Biochemist: A tryptophan sits in a loop at the very start of our target, an ABC transporter substrate-binding protein from the Acinetobacter calcoaceticus/baumannii complex.

The target sequence is AWESAICVNKVELEKRKLPIPKTWEVLTNPNYKNLIVMPNPASSGTGYLDVTAWMQIWGEKQAWDYMQALDQNISQYPHSGSKPCKRAAQGEIPIGISFGYPA

The starting design, an 80-residue minibinder, is DEDEVKFILEVIAHDRFLSKSTGKYNLIRVTFDFIFDENGNLIDVELVSVEFADPNQRFDEEVREFVDKMKEEFIEMLTN

The predicted pose of the binder on its target:
């Protein structure tokens, strides 16, 4: 299984004339306001894994700043790790963040 | 320039790959394009790129099997 993924509906972003995000950092750009769905990190173990990964990569302060900036772009925080990418594939939103886990 | 509308989901996945030749984990980033028809059926999957943090890691049979397994896991997630 993968640890994390960014799922991007290219057709939906092209319709909005927005660039395809290639890195975690660009997802905080306000041009993506309300266009990102991610699993709820406060209510699920798989959502918590992304938070801990960001802390290990950037340190606690920078991960917190990233989460606050990202929150402005999040439209929904479902409790399922698979729903964000499924919704992006269906064209419901252009960007889904996913967490992998072995089960 | 066709009338046909397709959805393309680009998935940029990050994982740790255990190299049997070194016994160490290498960070891997795998990018797929999942191509759906206008009814939402998955009709094609393209491997766009495989990138490693360690530039000496080669795309060998072990890596191919790892990437193929990851592809199958995403197919299951996206179609179930």
């Amino acid at each position: 299984a993968w640890e994390s993924a960014i799922c991007v509906n290219k057709v939906e972003l092209e319709k909005r004339k927005l660039p395809i995000p290639k890195t975690w950092e660009v997802l905080t750009n306000p041009n993506y306001k309300n266009l990102i769905v991610m699993p709820n990190p406060a209510s699920s173990g798989t959502g918590y894994l992304d938070v801990t990964a960001w802390m290990q990569i950037w340190g606690e302060k920078q991960a917190w700043d990233y989460m606050q900036a990202l929150d402005q772009n999040i439209s929904q925080y479902p409790h399922s790790g698979s729903k964000p990418c499924k919704r992006a594939a269906q064209g419901e939103i252009p960007i889904g963040i996913s967490f992998g886990y072995p089960a | 320039d066709e009338d046909e509308v397709k959805f393309i989901l680009e998935v940029i996945a990050h994982d740790r790959f255990l190299s049997k030749s070194t016994g160490k984990y290498n960070l891997i980033r795998v990018t797929f394009d999942f191509i759906f028809d206008e009814n939402g059926n998955l009709i094609d999957v393209e491997l766009v790129s495989v990138e490693f943090a360690d530039p000496n890691q080669r795309f060998d049979e072990e890596v191919r099997e790892f990437v193929d397994k990851m592809k199958e896991e995403f197919i299951e997630m996206l179609t179930n």

How do they meet?

Structural biologist: The binder's first strand pairs with the target's backbone from E3 to K10, while its helix lies against that tryptophan, W2, and target S82 and C85. None of these binders has been made or assayed; structures and binding outcomes alike are computed.

Biochemist: We begin in the binder's first strand, with K to G at position 6 and H to F at position 14. K6 grazes target V11; H14 pairs with the backbone of target E3 and S4 and rests on W24. Is this a stronger binder?

Structural biologist: Yes, it is predicted to be stronger, and becomes the working design. G6 still grazes V11, while F14 keeps the histidine's contacts and adds target I6. Phenylalanine plausibly suits that hydrophobic patch, though neither replacement appears alone.

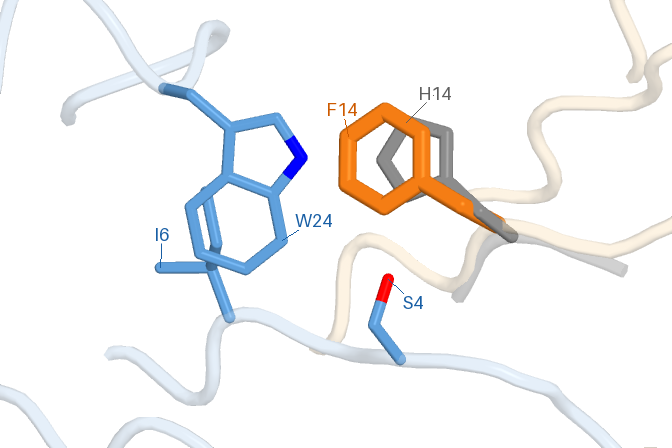
H to F at position 14 beside target S4, I6 and W24, with the old side chain gray, the new one orange and target residues blue. Here and below, any dashes link polar atoms that lie close in one sampled model; the description keeps to bonds found in a majority of the models.

Biochemist: Next come A to R at position 13, F to L at 14 and E to A at 73. A13 skims target S4 and A5, F14 rests on I6 and W24, and helix residue E73 touches A1, W2 and Y101. Is that an improvement?

Structural biologist: No, it is a large predicted step backward. R13 spreads along target W2 to A5, but L14 trades I6 and W24 for I57, and A73 keeps only W2. Lost packing may contribute, but the effects are entangled.

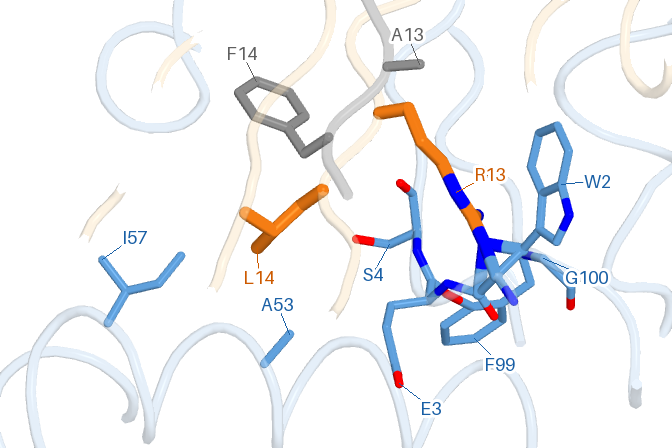
F to L at position 14 and A to R at 13, near target W2, E3, S4 and I57.

Biochemist: Binder E10 pairs with target V8 and forms salt bridges with K10 and K22. What does E to W at position 10 do to the complex?

Structural biologist: It weakens the modelled complex. Tryptophan keeps the backbone pairing and lies against both lysines, but that packing apparently cannot make up for the missing charge.

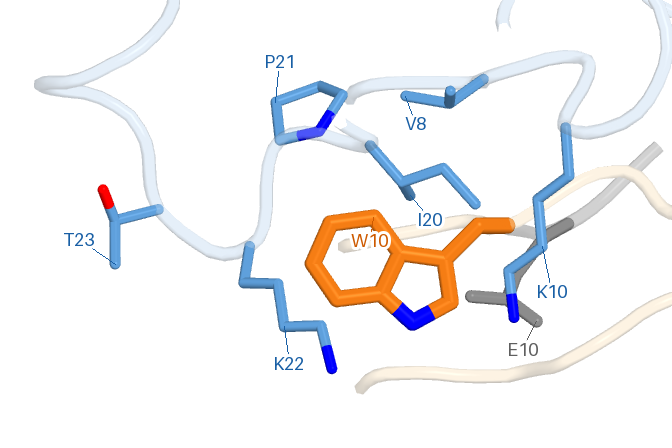
E to W at position 10, near target V8, K10 and K22.

Biochemist: Take E to Y at position 10, between those lysines, with F to Y at 14, on target I6 and W24. Does binding rise?

Structural biologist: No, predicted binding stays about flat. Y10 packs against target K10, I20 and K22; Y14 keeps W24 but leaves I6. So the salt bridges are not indispensable, at least in this combination.

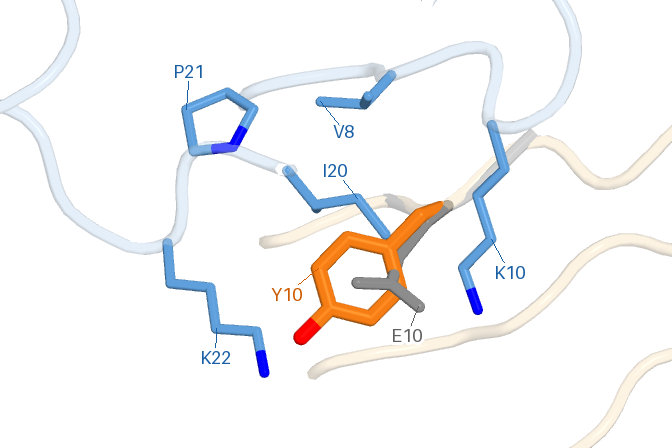
E to Y at position 10, near target K10, I20 and K22.

Biochemist: Now E to K at position 10, R to N at 16 and E to R at 76. E10 bridges the lysines, R16 bridges target E3, and helix residue E76 brushes Y101. Is the binder likely to be stickier?

Structural biologist: No, it is predicted to be less sticky. Binder K10 touches target I20, N16 hardly reaches E3, and R76 has no steady partner. The salt bridges disappear, including binder D33's to target K10, which probably accounts for the decline.

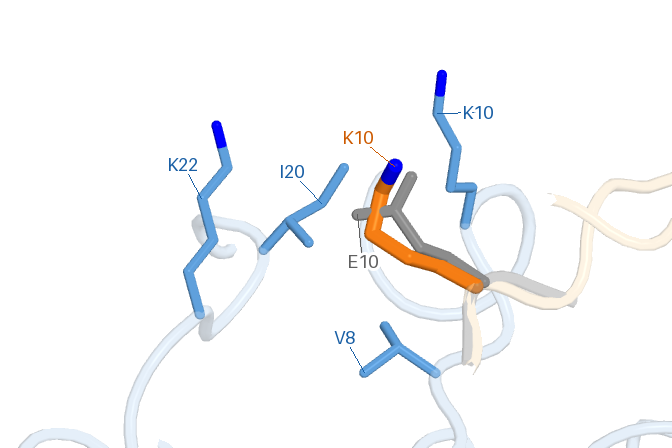
E to K at position 10, near target K10, I20 and K22.

Biochemist: Would you expect E to P at position 10 with I to T at 12 to loosen the hold? The originals pair with the backbone of target V8 and I6, respectively.

Structural biologist: Yes, the predicted hold loosens greatly, and no reliable bound arrangement emerges. Proline lacks the amide hydrogen used in strand pairing, a plausible cause, although threonine's share is unknown.

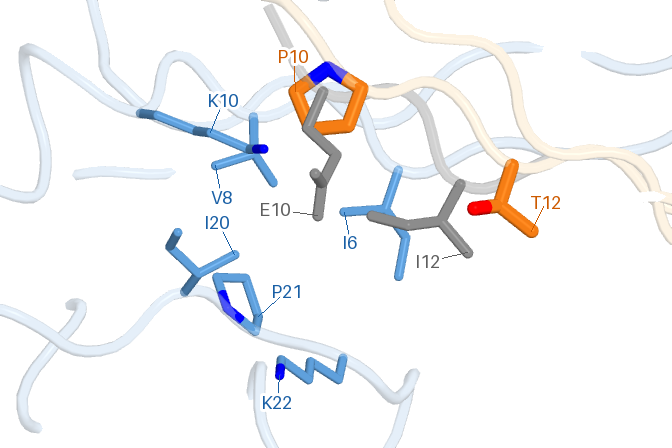
E to P at position 10 and I to T at 12, near target I6, V8 and K10.

Biochemist: In the binder's second strand, T31 has no steady target contact. Does T to I at position 31 make a stronger binder?

Structural biologist: No, it is expected to bind about as well. Isoleucine only grazes target K22, seemingly too little to matter.

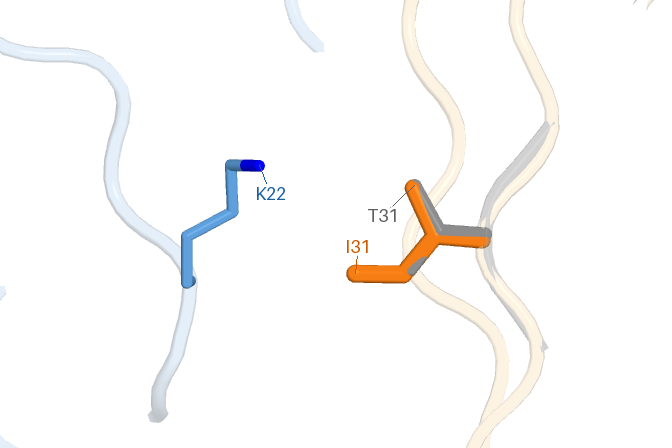
T to I at position 31, near target K22.

Biochemist: Consider N to K at position 41, E to Q at 72 and M to F at 77. Only M77, in the helix, steadily touches the target, at W2, S82 and C85. Does this improve on the working design?

Structural biologist: No, the prediction puts it on par. K41 and Q72 still lack steady partners, and F77 covers the same residues as methionine.

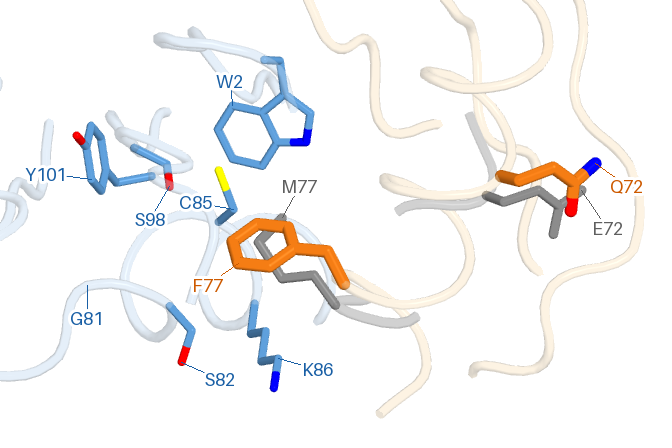
M to F at position 77 and E to Q at 72, with target W2, S82 and C85.

Biochemist: Binder L9 nestles against target C7, V8, N9, A88 and A89, next to the salt-bridging E10. What do L to A at position 9 and E to R at 10 do to the complex?

Structural biologist: They weaken it greatly in the model. A9 merely brushes V8, and R10 puts positive charge near target K10. Lost hydrophobic packing and repulsion probably both contribute.

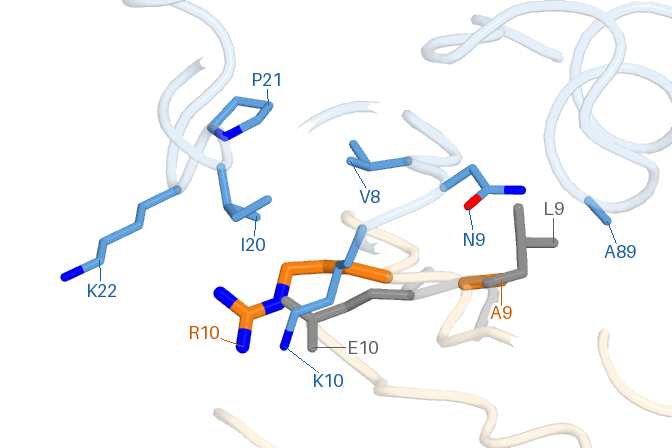
E to R at position 10 and L to A at 9, near target V8, K10 and A89.

Biochemist: Take A to R at position 13 alone, where alanine skims target S4 and A5. Does binding rise?

Structural biologist: No, computed binding falls. R13 gains a salt bridge to target E3, but binder D15 stops packing on W2, R16 stops packing on E3, and E73 loses its hydrogen bond to A1. The long side chain may unsettle its neighbours.

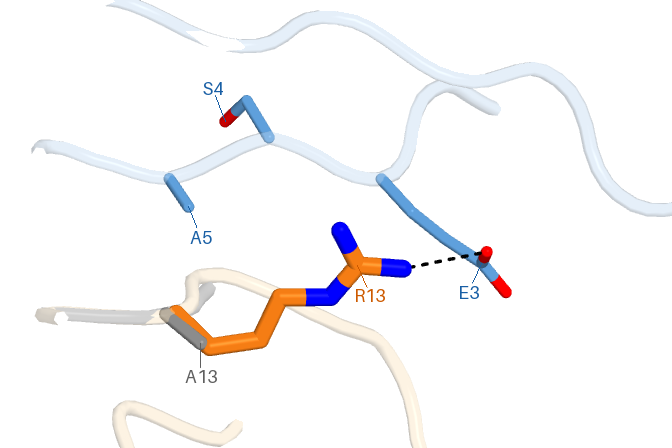
A to R at position 13, near target E3, S4 and A5.

Biochemist: Binder E73 hydrogen-bonds to target A1's backbone and touches W2 and Y101. Is E to N at position 73 likely to make it stickier?

Structural biologist: No, stickiness is predicted to be about unchanged. N73 rests on A1 and W2 without the hydrogen bond, suggesting that bond is dispensable.

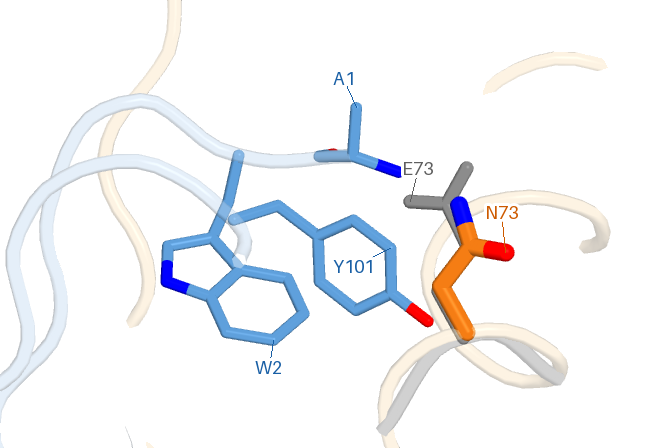
E to N at position 73, near target A1, W2 and Y101.

Biochemist: Binder I8 pairs with and packs against target K10, which E10 also bridges. Would I to R at position 8 with E to Y at 10 loosen the hold?

Structural biologist: Yes, the modelled hold loosens. Backbone pairing survives and Y10 packs as it did earlier, but R8 brings like charge near target K10. Since Y10 is tolerated in another candidate, arginine is the likelier cause.

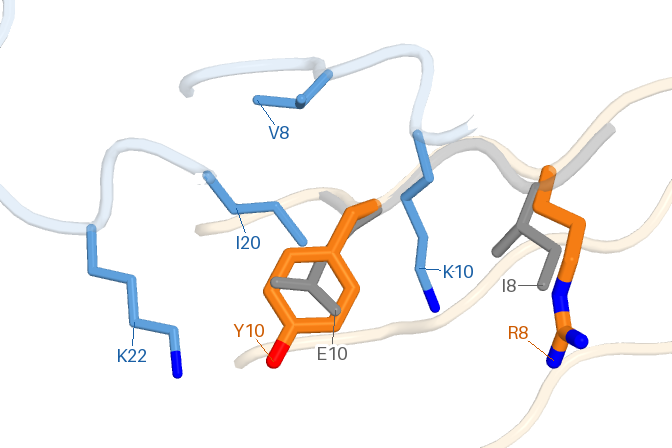
E to Y at position 10 and I to R at 8, near target V8, K10, I20 and K22.

Biochemist: Next, F to Q at position 7 and L to H at 78. Strand residue F7 leans on target V11 and A89, helix residue L78 on C85. Is this a stronger binder?

Structural biologist: No, predicted binding is similar. Q7 hydrogen-bonds to target N9 and H78 reaches W2, S82, C85 and K86, while binder M77 loses C85. Gains and losses may cancel.

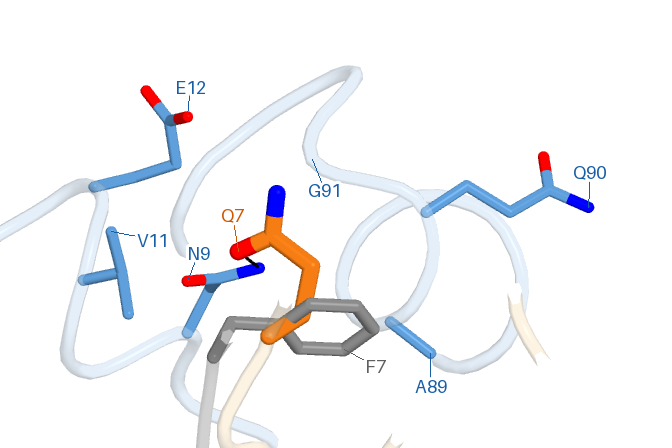
F to Q at position 7, near target N9, V11 and A89.

Biochemist: Is F to N at position 7 alone, again replacing the ring on target V11 and A89, an improvement?

Structural biologist: Yes, a predicted improvement, and it joins the working design. N7 hydrogen-bonds to target N9 and the backbone of A89, and binder F36 now packs on A89. A short amide seems well matched to these polar groups.

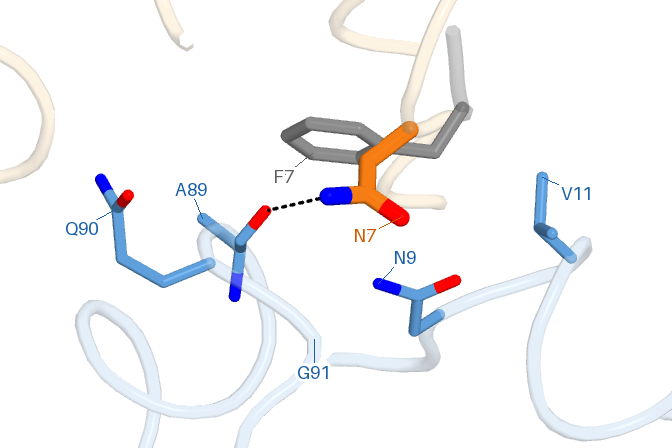
F to N at position 7, near target N9, A89 and Q90.

Biochemist: Now R to K at position 29, T to I at 31 and M to F at 77. Second-strand R29 hydrogen-bonds to target K22's backbone, T31 grazes K22, and M77 covers W2, S82 and C85. What happens to the complex?

Structural biologist: It strengthens in the prediction, so all three enter the working design. K29 and I31 keep the old contacts, F77 adds target K86, and binder N7 bonds to Q90's backbone. Earlier candidates with I31 or F77 show no gain and K29 never appears alone, so no single replacement earns the credit.

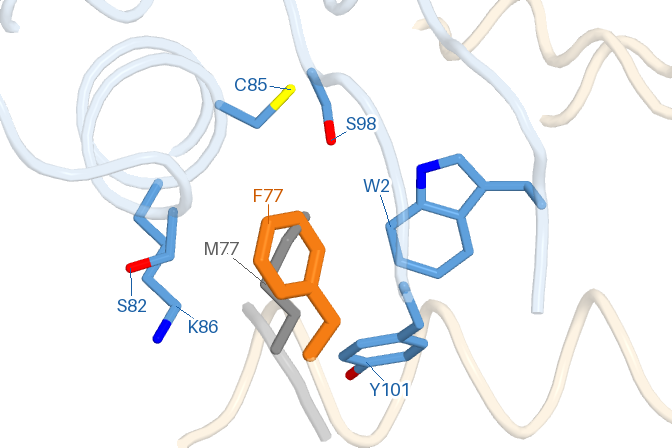
M to F at position 77, near target W2, S82, C85 and K86.

Biochemist: Binder N7 now hydrogen-bonds to target N9 and Q90. Does binding rise with N to P at position 7?

Structural biologist: No, it is predicted to fall. Proline only brushes target N9, V11 and A89, and the lost hydrogen bonds are a likely reason.

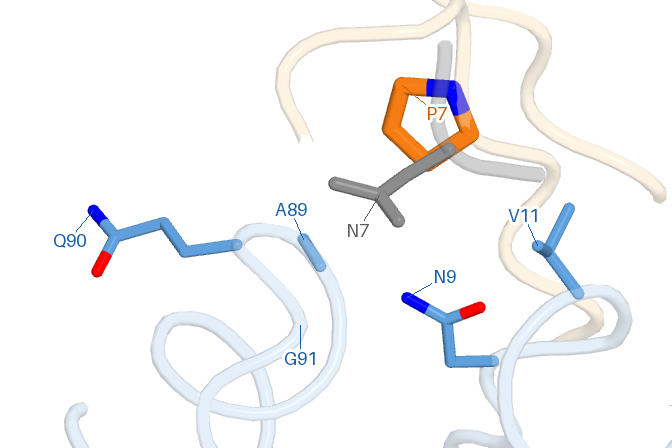
N to P at position 7, near target N9, V11, A89 and Q90.

Biochemist: With L9 on target C7, V8, A88 and A89, and E10 bridging the lysines, are L to H at position 9 and E to R at 10 likely to make the binder stickier?

Structural biologist: No, it is predicted to be far less sticky. H9 keeps C7, A88 and A89, but puts a polar ring in a hydrophobic spot, while R10 again sits near target K10. Both steep declines involving R10 also alter L9, so their shares remain unclear.

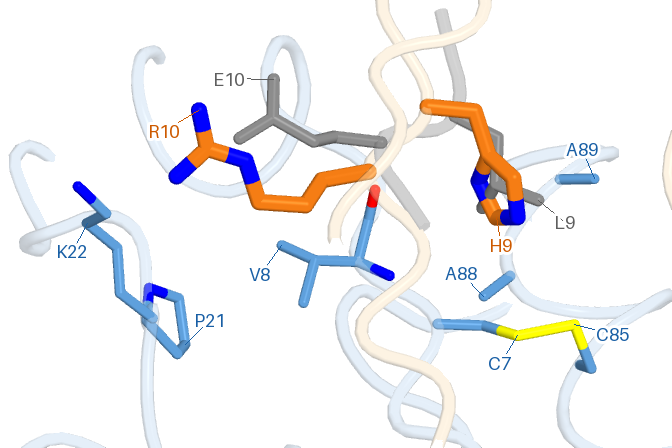
E to R at position 10 and L to H at 9, near target C7, K22, A88 and A89.

Biochemist: Which design is best overall?

Structural biologist: The one carrying G6, N7, F14, K29, I31 and F77. Its modelled interface is confident, and it is predicted to bind far better than the starting design.

Its sequence is DEDEVGNILEVIAFDRFLSKSTGKYNLIKVIFDFIFDENGNLIDVELVSVEFADPNQRFDEEVREFVDKMKEEFIEFLTN

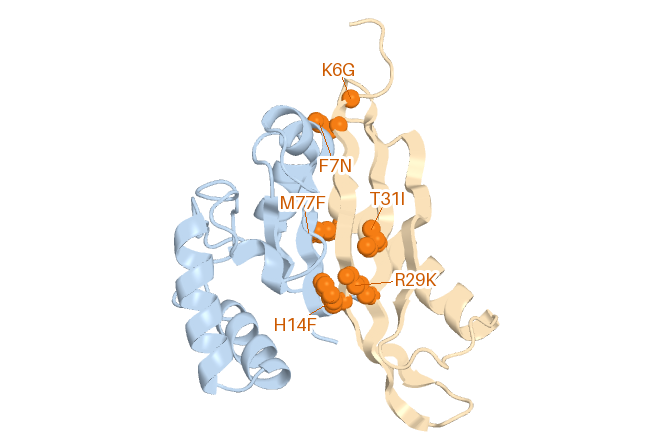
The final complex, with the target pale blue, the binder pale orange and side chains that differ from the start as orange spheres.

Biochemist: So what does this target want from a binder?

Structural biologist: The predictions favor a strand paired through binder positions 8, 10, 12 and 14. They favor asparagine at 7 for target N9 and the backbone around Q90, leucine at 9 against C7, A88 and A89, and an aromatic ring at 14 on W24. Glutamate at 10 suits target K10 and K22, though tyrosine passes in one combination. Binder D33 and R16 supply further salt bridges, and hydrophobic helix residues at 74 and 77 cover target W2.

The predictions disfavor proline at 7, tryptophan at 10 and arginine at 13. From combined replacements, they also caution against proline at 10, alanine or histidine at 9, and positive charge at 8 or 10, beside the target's K10.